# A nanobody against peptidoglycan-binding protein LysM

The target is peptidoglycan-binding protein LysM from Flavobacteriales: MKKGILFIGLLGGLFAANAQTASTYTNAGPATGNVTLNVNLYPLQSITVNPSSSVVNLDYKTSADYLGGVNKTEANHLTVFSTGAFDVKVKSNAASLTGPTGTTAIPLKDIQILATQGSTNPLTGFTPLTAVTLTQNDQIIGGSDTFGSGNINVNYKAAGNNEYLSRVVKGTTPTTYTASLTYSIIAK

The starting nanobody, numbered sequentially like the target: EVQLVESGGGLVRAGGSLRLSCAASLRTFSSIRSSIGWFRQDPGKEREFVAAIFPGFDITSYPDSVKGRFTISKDNARNAVYLQMNNLKPEDTAVYYCAVTRRGPRGGRPKYYWGQGTQVTVSS

Predicted starting complex, target first:
């Protein structure tokens, strides 16, 4: 090692501009070093409504539809991700389905929502639940007792028994009654 | 109160078929707030979902492990539900439970009502 090359005598006040590459070479230091490695895992729940089904239409086009009611399955309607057990909930943001001016709103109690396993990439560990009647309060439609990621199918059902015969407004094609819904996911 | 009675279990060779039946004491199958299904449980394991039917929706649901082999159906007149199990495999060996899931009027988490179970044994 060329340690004697460090011409300290010139300075009196020693600025070892290259000196301390040498300090990394002391044999008195430890042969090993320690690093603390932290892997920090944060709990996470997310839910996404599939953009291709962000608008759901229940179409009454035939007399059988008015008599029997209409339901429609939106395949892979929701995609969820959760690091632990969770519930999925739905609510209406409005007190009713509102139609054109002068019409009587469709009550939320006419709407039932049923969640089932997704058609593709189904949610593993999905717990089958009953249908819910729509309200302005959160209703649990499904979930899992463990972590999971996957898709959920949602069926929307509205009334039959000719309940809506009087709800069509002359000059509309169709007469549309609308409510906005919110889906949420929560750790349990 | 809902009471459920299962029948139709037994011993069958791999590749064989069985048909399970579940009779309910009430008109459970007509309630939109109820669902009827089948679960199975190996000793020392959690119950596993097998099949469900949802009144008023004409919808059935199955996990991938039985899809295409098992079919759930209902008979509203008899207030009964059936599970047709085809192409049975040794891993289908379990106690099979009929279950009804019901919500209260305010919603919330549904409650499960269980039958006593019926043994299915699939031998190689």
């Amino acid at each position: 090692m060329k340690k004697g090359i460090l011409f300290i005598g010139l300075l009196g006040g020693l600025f070892a501009a290259n000196a301390q590459t040498a300090s990394t070479y002391t044999n008195a230091g430890p042969a090993t070093g320690n690093v603390t490695l932290n892997v920090n895992l944060y709990p996470l729940q997310s839910i996404t409504v599939n953009p291709s089904s962000s608008v759901v239409n229940l179409d009454y086009k035939t007399s059988a539809d008015y008599l029997g009611g209409v339901n429609k399955t939106e395949a892979n309607h929701l995609t969820v991700f959760s690091t632990g057990a969770f519930d999925v909930k739905v609510k209406s943001n409005a007190a009713s389905l509102t139609g054109p001016t002068g019409t009587t709103a469709i009550p939320l109690k006419d709407i039932q929502i049923l969640a089932t396993q997704g058609s593709t990439n189904p949610l593993t560990g999905f717990t089958p639940l009953t249908a819910v009647t729509l309200t302005q309060n959160d209703q649990i439609i499904g979930g899992s007792d463990t972590f999971g990621s996957g898709n959920i199918n949602v069926n929307y059902k509205a009334a039959g028994n000719n309940e809506y015969l009087s709800r069509v407004v002359k000059g509309t094609t169709p007469t549309t009654y609308t409510a906005s819904l919110t889906y949420s996911i929560i750790a349990k | 109160e809902v009471q459920l009675v299962e029948s139709g279990g037994g011993l069958v060779r791999a590749g064989g078929s069985l048909r399970l039946s579940c009779a309910a004491s009430l008109r459970t199958f007509s309630s939109i707030r109820s669902s009827i299904g089948w679960f199975r449980q190996d000793p020392g394991k959690e119950r596993e979902f097998v099949a469900a039917i949802f009144p008023g929706f004409d919808i059935t649901s199955y996990p991938d492990s039985v899809k295409g082999r098992f079919t759930i159906s209902k008979d509203n007149a008899r207030n009964a539900v059936y599970l047709q199990m085809n192409n049975l495999k040794p891993e289908d060996t379990a106690v099979y439970y009929c279950a009804v899931t019901r919500r209260g009027p305010r919603g919330g988490r549904p409650k499960y009502y269980w039958g006593q179970g019926t043994q299915v044994t699939v031998s190689s």

All structures and outcomes here are model predictions, and experiments might show otherwise.

## Trial 1: K111→Y

Swapping K111→Y in CDR3 is predicted to be harmless, though no gain, so the starting sequence remains the working design. Neither side chain keeps steady contact with the target, which may explain the indifference. Binder S35 stops resting on target T130, at no evident cost.

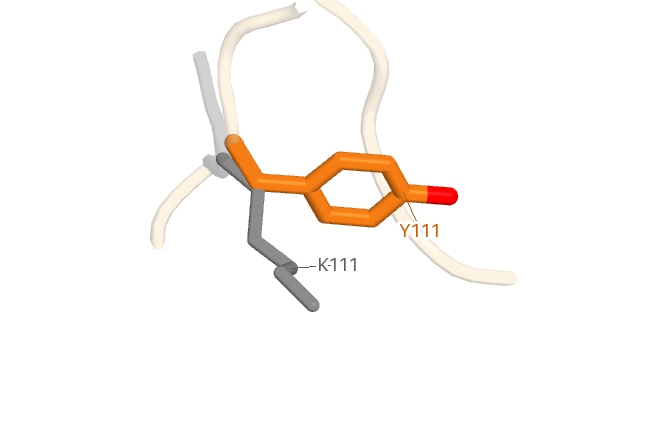
K111→Y, with the old side chain gray and the new one orange; target residues, blue in close-ups, are too distant to appear here. Dashes in these pictures mark polar contacts in a single prediction; the text goes by what most predictions agree on, which may be fewer bonds.

## Trial 2: F57→E

With F57→E in CDR2, the nanobody is far less likely to bind, by the model, and the swap is dropped. The phenylalanine lies against target Q112, L114, A131, N155 and K157, whereas the glutamate variant cannot be placed reliably. A carboxylate probably cannot replace the ring's nonpolar cover, even with a lysine nearby.

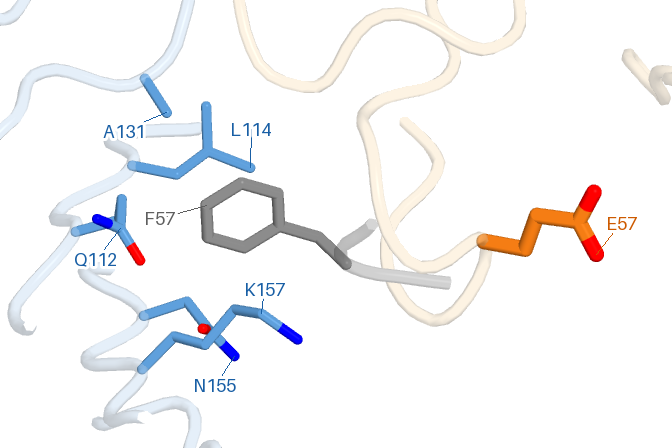
F57→E, laid onto the earlier pose, with target Q112, L114, A131, N155 and K157.

## Trial 3: R33→T

The CDR1 swap R33→T gives a better predicted binder, which becomes the working design. Both residues hydrogen-bond through their backbone to target T130, so that contact does not explain the gain. Shedding a long, charged side chain may be what helps.

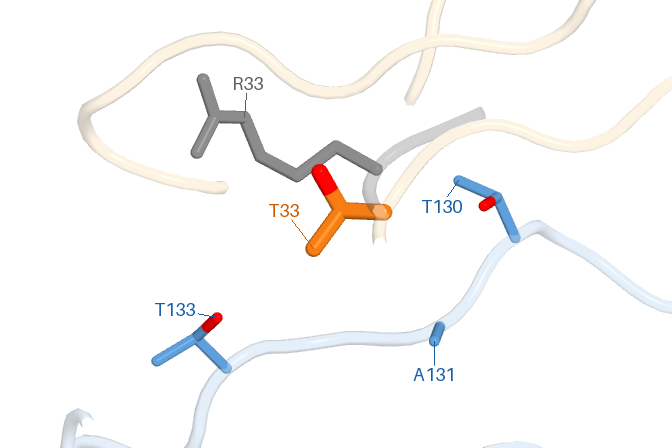
R33→T beside target T130, A131 and T133.

## Trial 4: S35→Y

The modelled interface deteriorates sharply with S35→Y in CDR1, and serine stays. The small serine sits against target T130, while tyrosine leaves no dependable pose. The ring probably needs more room than this close approach allows.

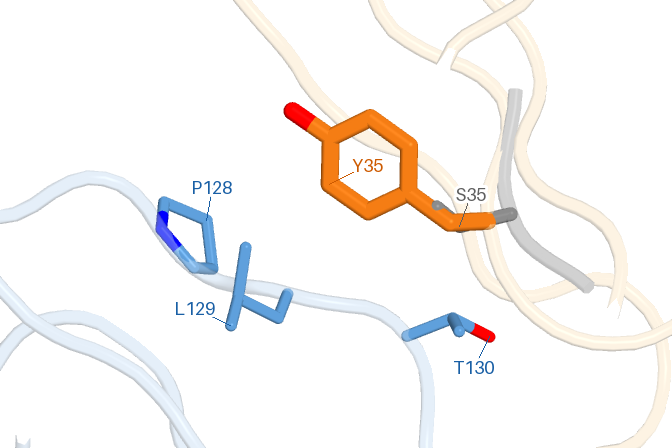
S35→Y, laid onto the earlier pose, with target P128, L129 and T130.

## Trial 5: F57→Y

F57→Y in CDR2 is expected to reduce affinity and is not kept. The ring still meets target L114, A131, N155 and K157 but leaves Q112. Binder I32 also loses Q112, and binder I59 loses L114. The added hydroxyl may displace the ring and its neighbours, suggesting that this site prefers a wholly nonpolar aromatic.

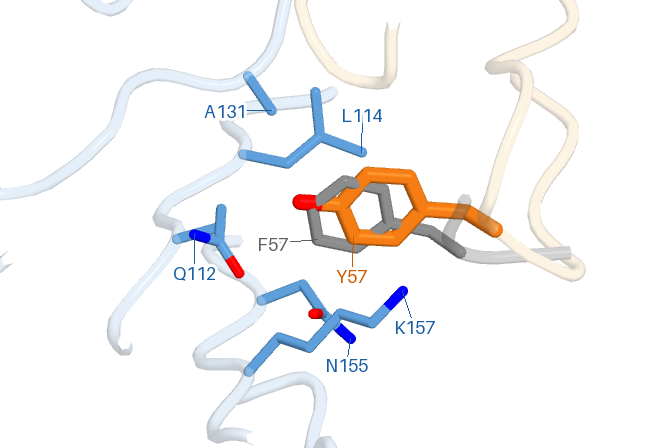
F57→Y among target Q112, L114, A131, N155 and K157.

## Trial 6: S34→V

In CDR1, S34→V makes a poorer predicted binder, so the working design stands. Serine's backbone hydrogen-bonds to target T130, which valine only grazes. Branching close to the main chain may shift the loop away from its partner.

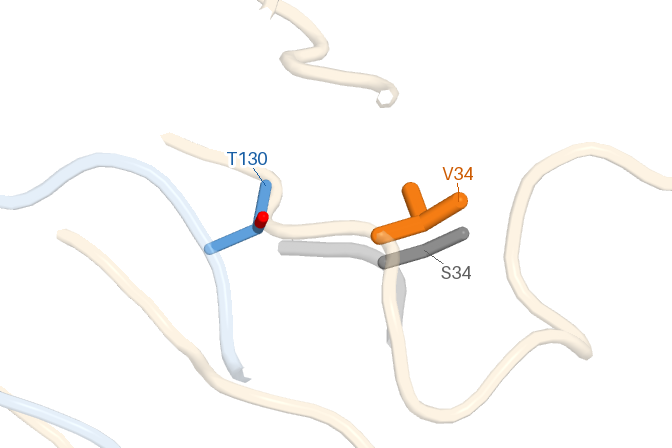
S34→V next to target T130.

## Trial 7: T33→H

Predicted binding is essentially unchanged by T33→H in CDR1, and threonine is retained. Histidine keeps the backbone hydrogen bond to target T130 and adds a bond to target T133, while binder F57 slips off target Q112. These changes may offset each other, or neither may matter much.

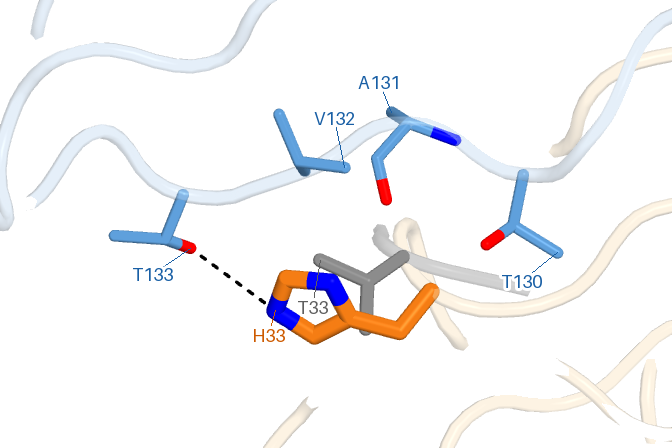
T33→H alongside target T130, A131, V132 and T133.

## Trial 8: S35→W

S35→W in CDR1 is predicted to be very harmful and is discarded. Serine fits against target T130, but the tryptophan variant has no trustworthy placement. As with tyrosine, crowding is the likely cause.

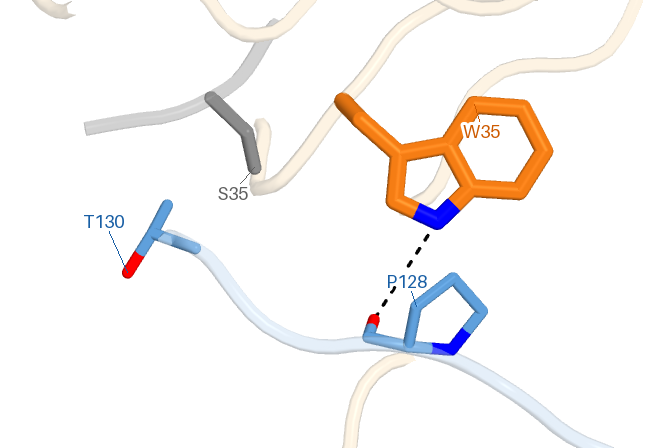
S35→W near target P128 and T130.

## Trial 9: T101→L

The modelled interface improves with T101→L in CDR3, and the swap joins T33 in the working design. Threonine only brushes target T130, whereas leucine settles against target L129. Binder S35 also gains a hydrogen bond to the L129 backbone. Pairing the leucines plausibly shields nonpolar surface and seats the target loop more snugly.

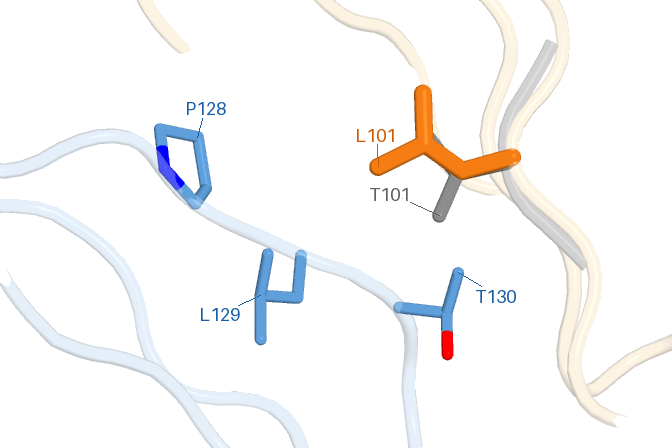
T101→L with target P128, L129 and T130.

## Trial 10: R103→Y

By the model, R103→Y in CDR3 leaves the nanobody less likely to bind, so arginine stays. Arginine hydrogen-bonds to the backbone of target T130, A131 and I140, makes a further bond to T130, and leans on V132. Tyrosine merely rests on T130 and V132, and binder G108 loses its backbone bond to target Q139. New contacts to T130 from binder S34, S35 and L101 apparently cannot repay the lost network.

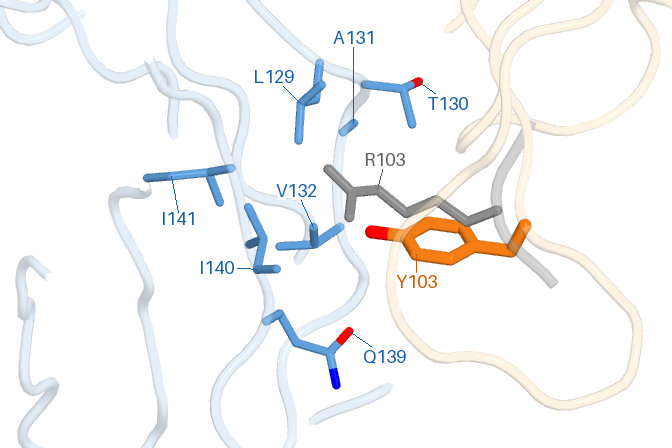
R103→Y amid target T130, A131, V132, Q139 and I140.

## Trial 11: I59→Y

A much poorer predicted binder results from I59→Y in CDR2, and it is set aside. Isoleucine nestles against target L114 and N155, while the tyrosine variant cannot be positioned with confidence. This strand surface seems better matched by a compact aliphatic group than by a long, rigid ring.

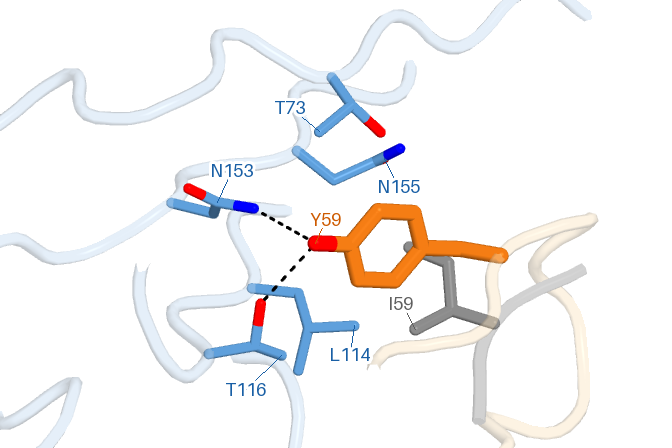
I59→Y facing target T73, L114, T116 and N155.

## Trial 12: R109→I

R109→I in CDR3 is predicted to be harmful and is not carried forward. Arginine forms a salt bridge with target D87 and lies along target I140. Isoleucine makes no lasting contact, although binder L101 now reaches target T130. The salt bridge and packing appear to outweigh any repulsion between arginine and nearby target K188.

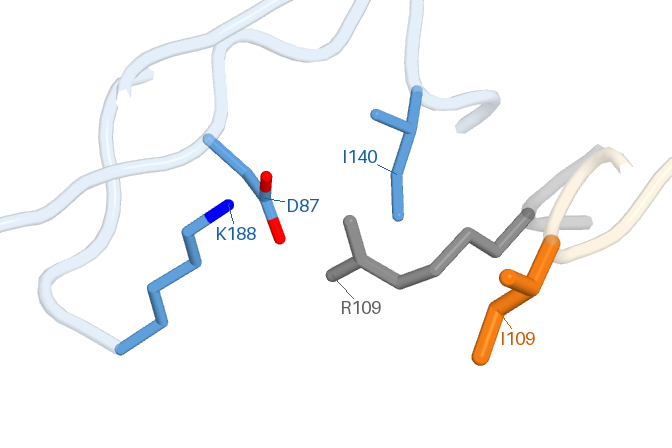
R109→I with target D87, I140 and K188.

## Trial 13: T33→G

T33→G in CDR1 is expected to leave affinity about where it was, and the working design keeps threonine. Here threonine bonds through its backbone to target T130 and touches A131 and V132. Glycine only skims T130 and A131, and binder I32 loses target K157. Since histidine and glycine both match threonine, the earlier gain probably came from removing arginine.

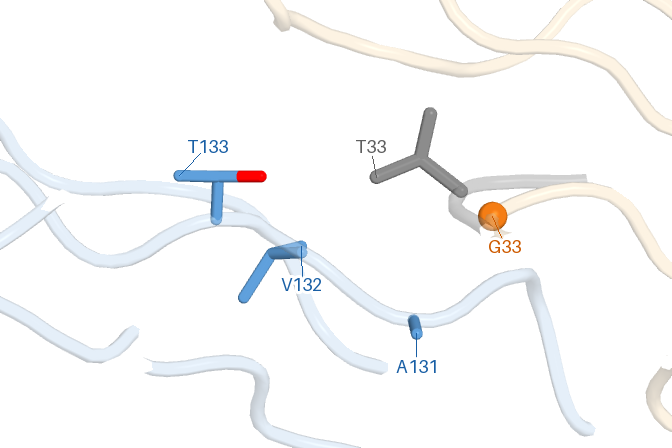
T33→G beside target A131, V132 and T133.

## Trial 14: R103→L

With R103→L in CDR3, predicted affinity falls steeply, and the swap is rejected. Arginine's bonds to target T130, A131 and I140 give way to a complex with no reliable pose. Leucine's side chain cannot donate hydrogen bonds, so this result and the tyrosine one both point to a need for the guanidinium group.

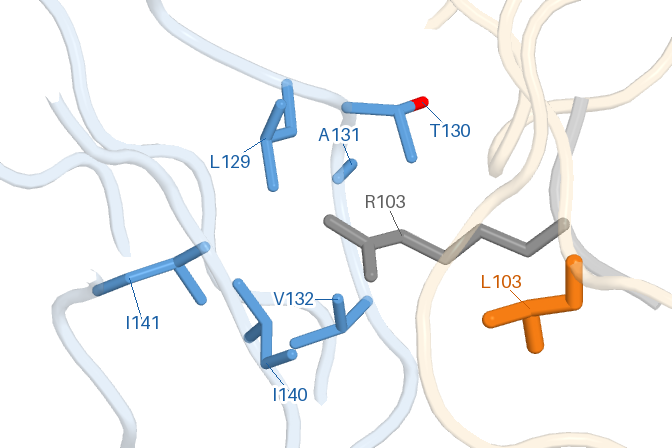
R103→L among target T130, A131, V132 and I140.

## Trial 15: S35→F

The S35→F variant in CDR1 is far less likely to bind, by the model, and is not adopted. Serine hydrogen-bonds to the backbone of target L129 and touches T130, whereas phenylalanine yields no credible pose. Every aromatic tried here fares alike, with or without a polar group, which implicates bulk.

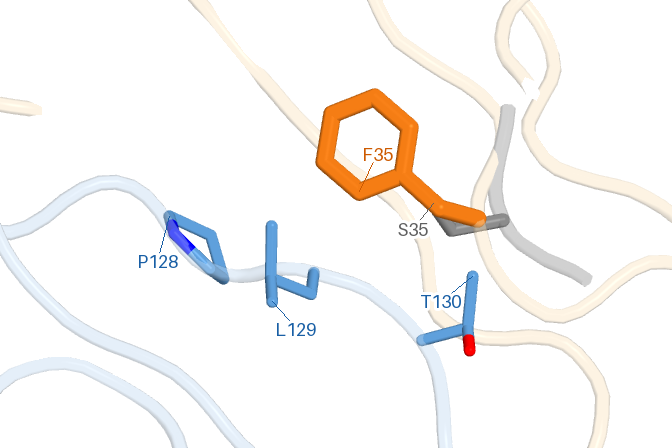
S35→F, laid onto the earlier pose, with target P128, L129 and T130.

## Trial 16: I59→W

I59→W in CDR2 is expected to reduce affinity greatly, so isoleucine remains. Its fit against target L114 and N155 is replaced by an uncertain pose, as with tyrosine. Shape and size probably matter more here than extra nonpolar area.

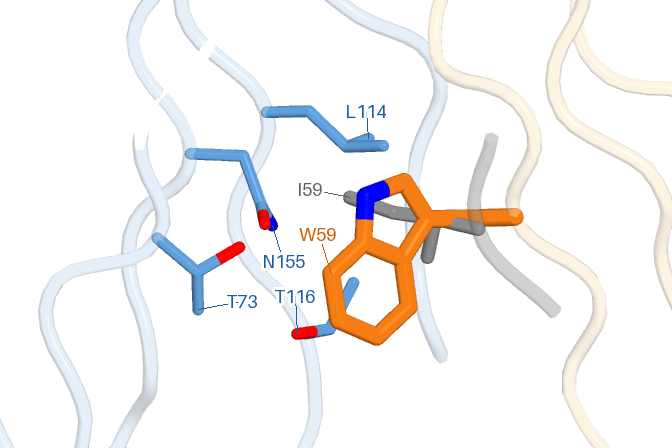
I59→W facing target T73, L114, T116 and N155.

## What the target wants from a binder

The best design overall carries R33→T/T101→L: EVQLVESGGGLVRAGGSLRLSCAASLRTFSSITSSIGWFRQDPGKEREFVAAIFPGFDITSYPDSVKGRFTISKDNARNAVYLQMNNLKPEDTAVYYCAVLRRGPRGGRPKYYWGQGTQVTVSS

It is a far better predicted binder than the start, although its modelled interface is only moderately certain.

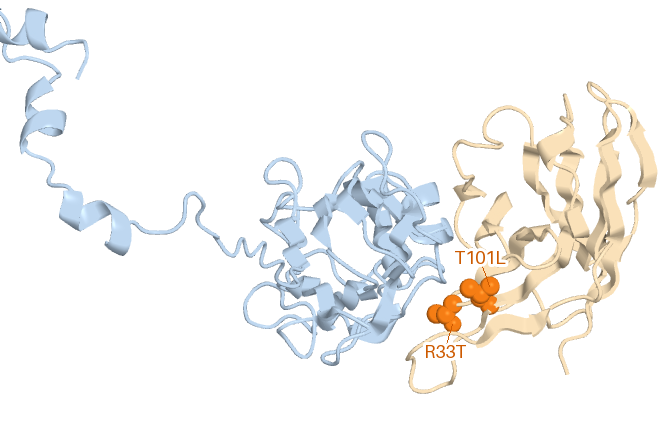
The final complex, with the target pale blue, the binder pale orange and the side chains from R33→T/T101→L as orange spheres.

The predictions favor a binder that grips the target loop from T127 to V132 with both nonpolar packing and bonds to its backbone. That means leucine at binder position 101 against target L129, a small serine at 35, and arginine at 103 linking the loop to target I140. Serine is also preferred to valine at 34. Binder framework residues F39 and F49 cover the loop's start, though neither was varied.

On the target's strands, the predictions favor binder F57 and a compact I59 over L114 and N155, with binder R109 pairing with target D87. Binder position 33 accepts threonine, histidine or glycine, and 111 takes lysine or tyrosine.

The changes to avoid, by the model, are aromatic bulk at binder positions 35 and 59, a carboxylate or added hydroxyl at 57, a return to arginine at 33, and hydrophobic replacements for the arginines at 103 and 109.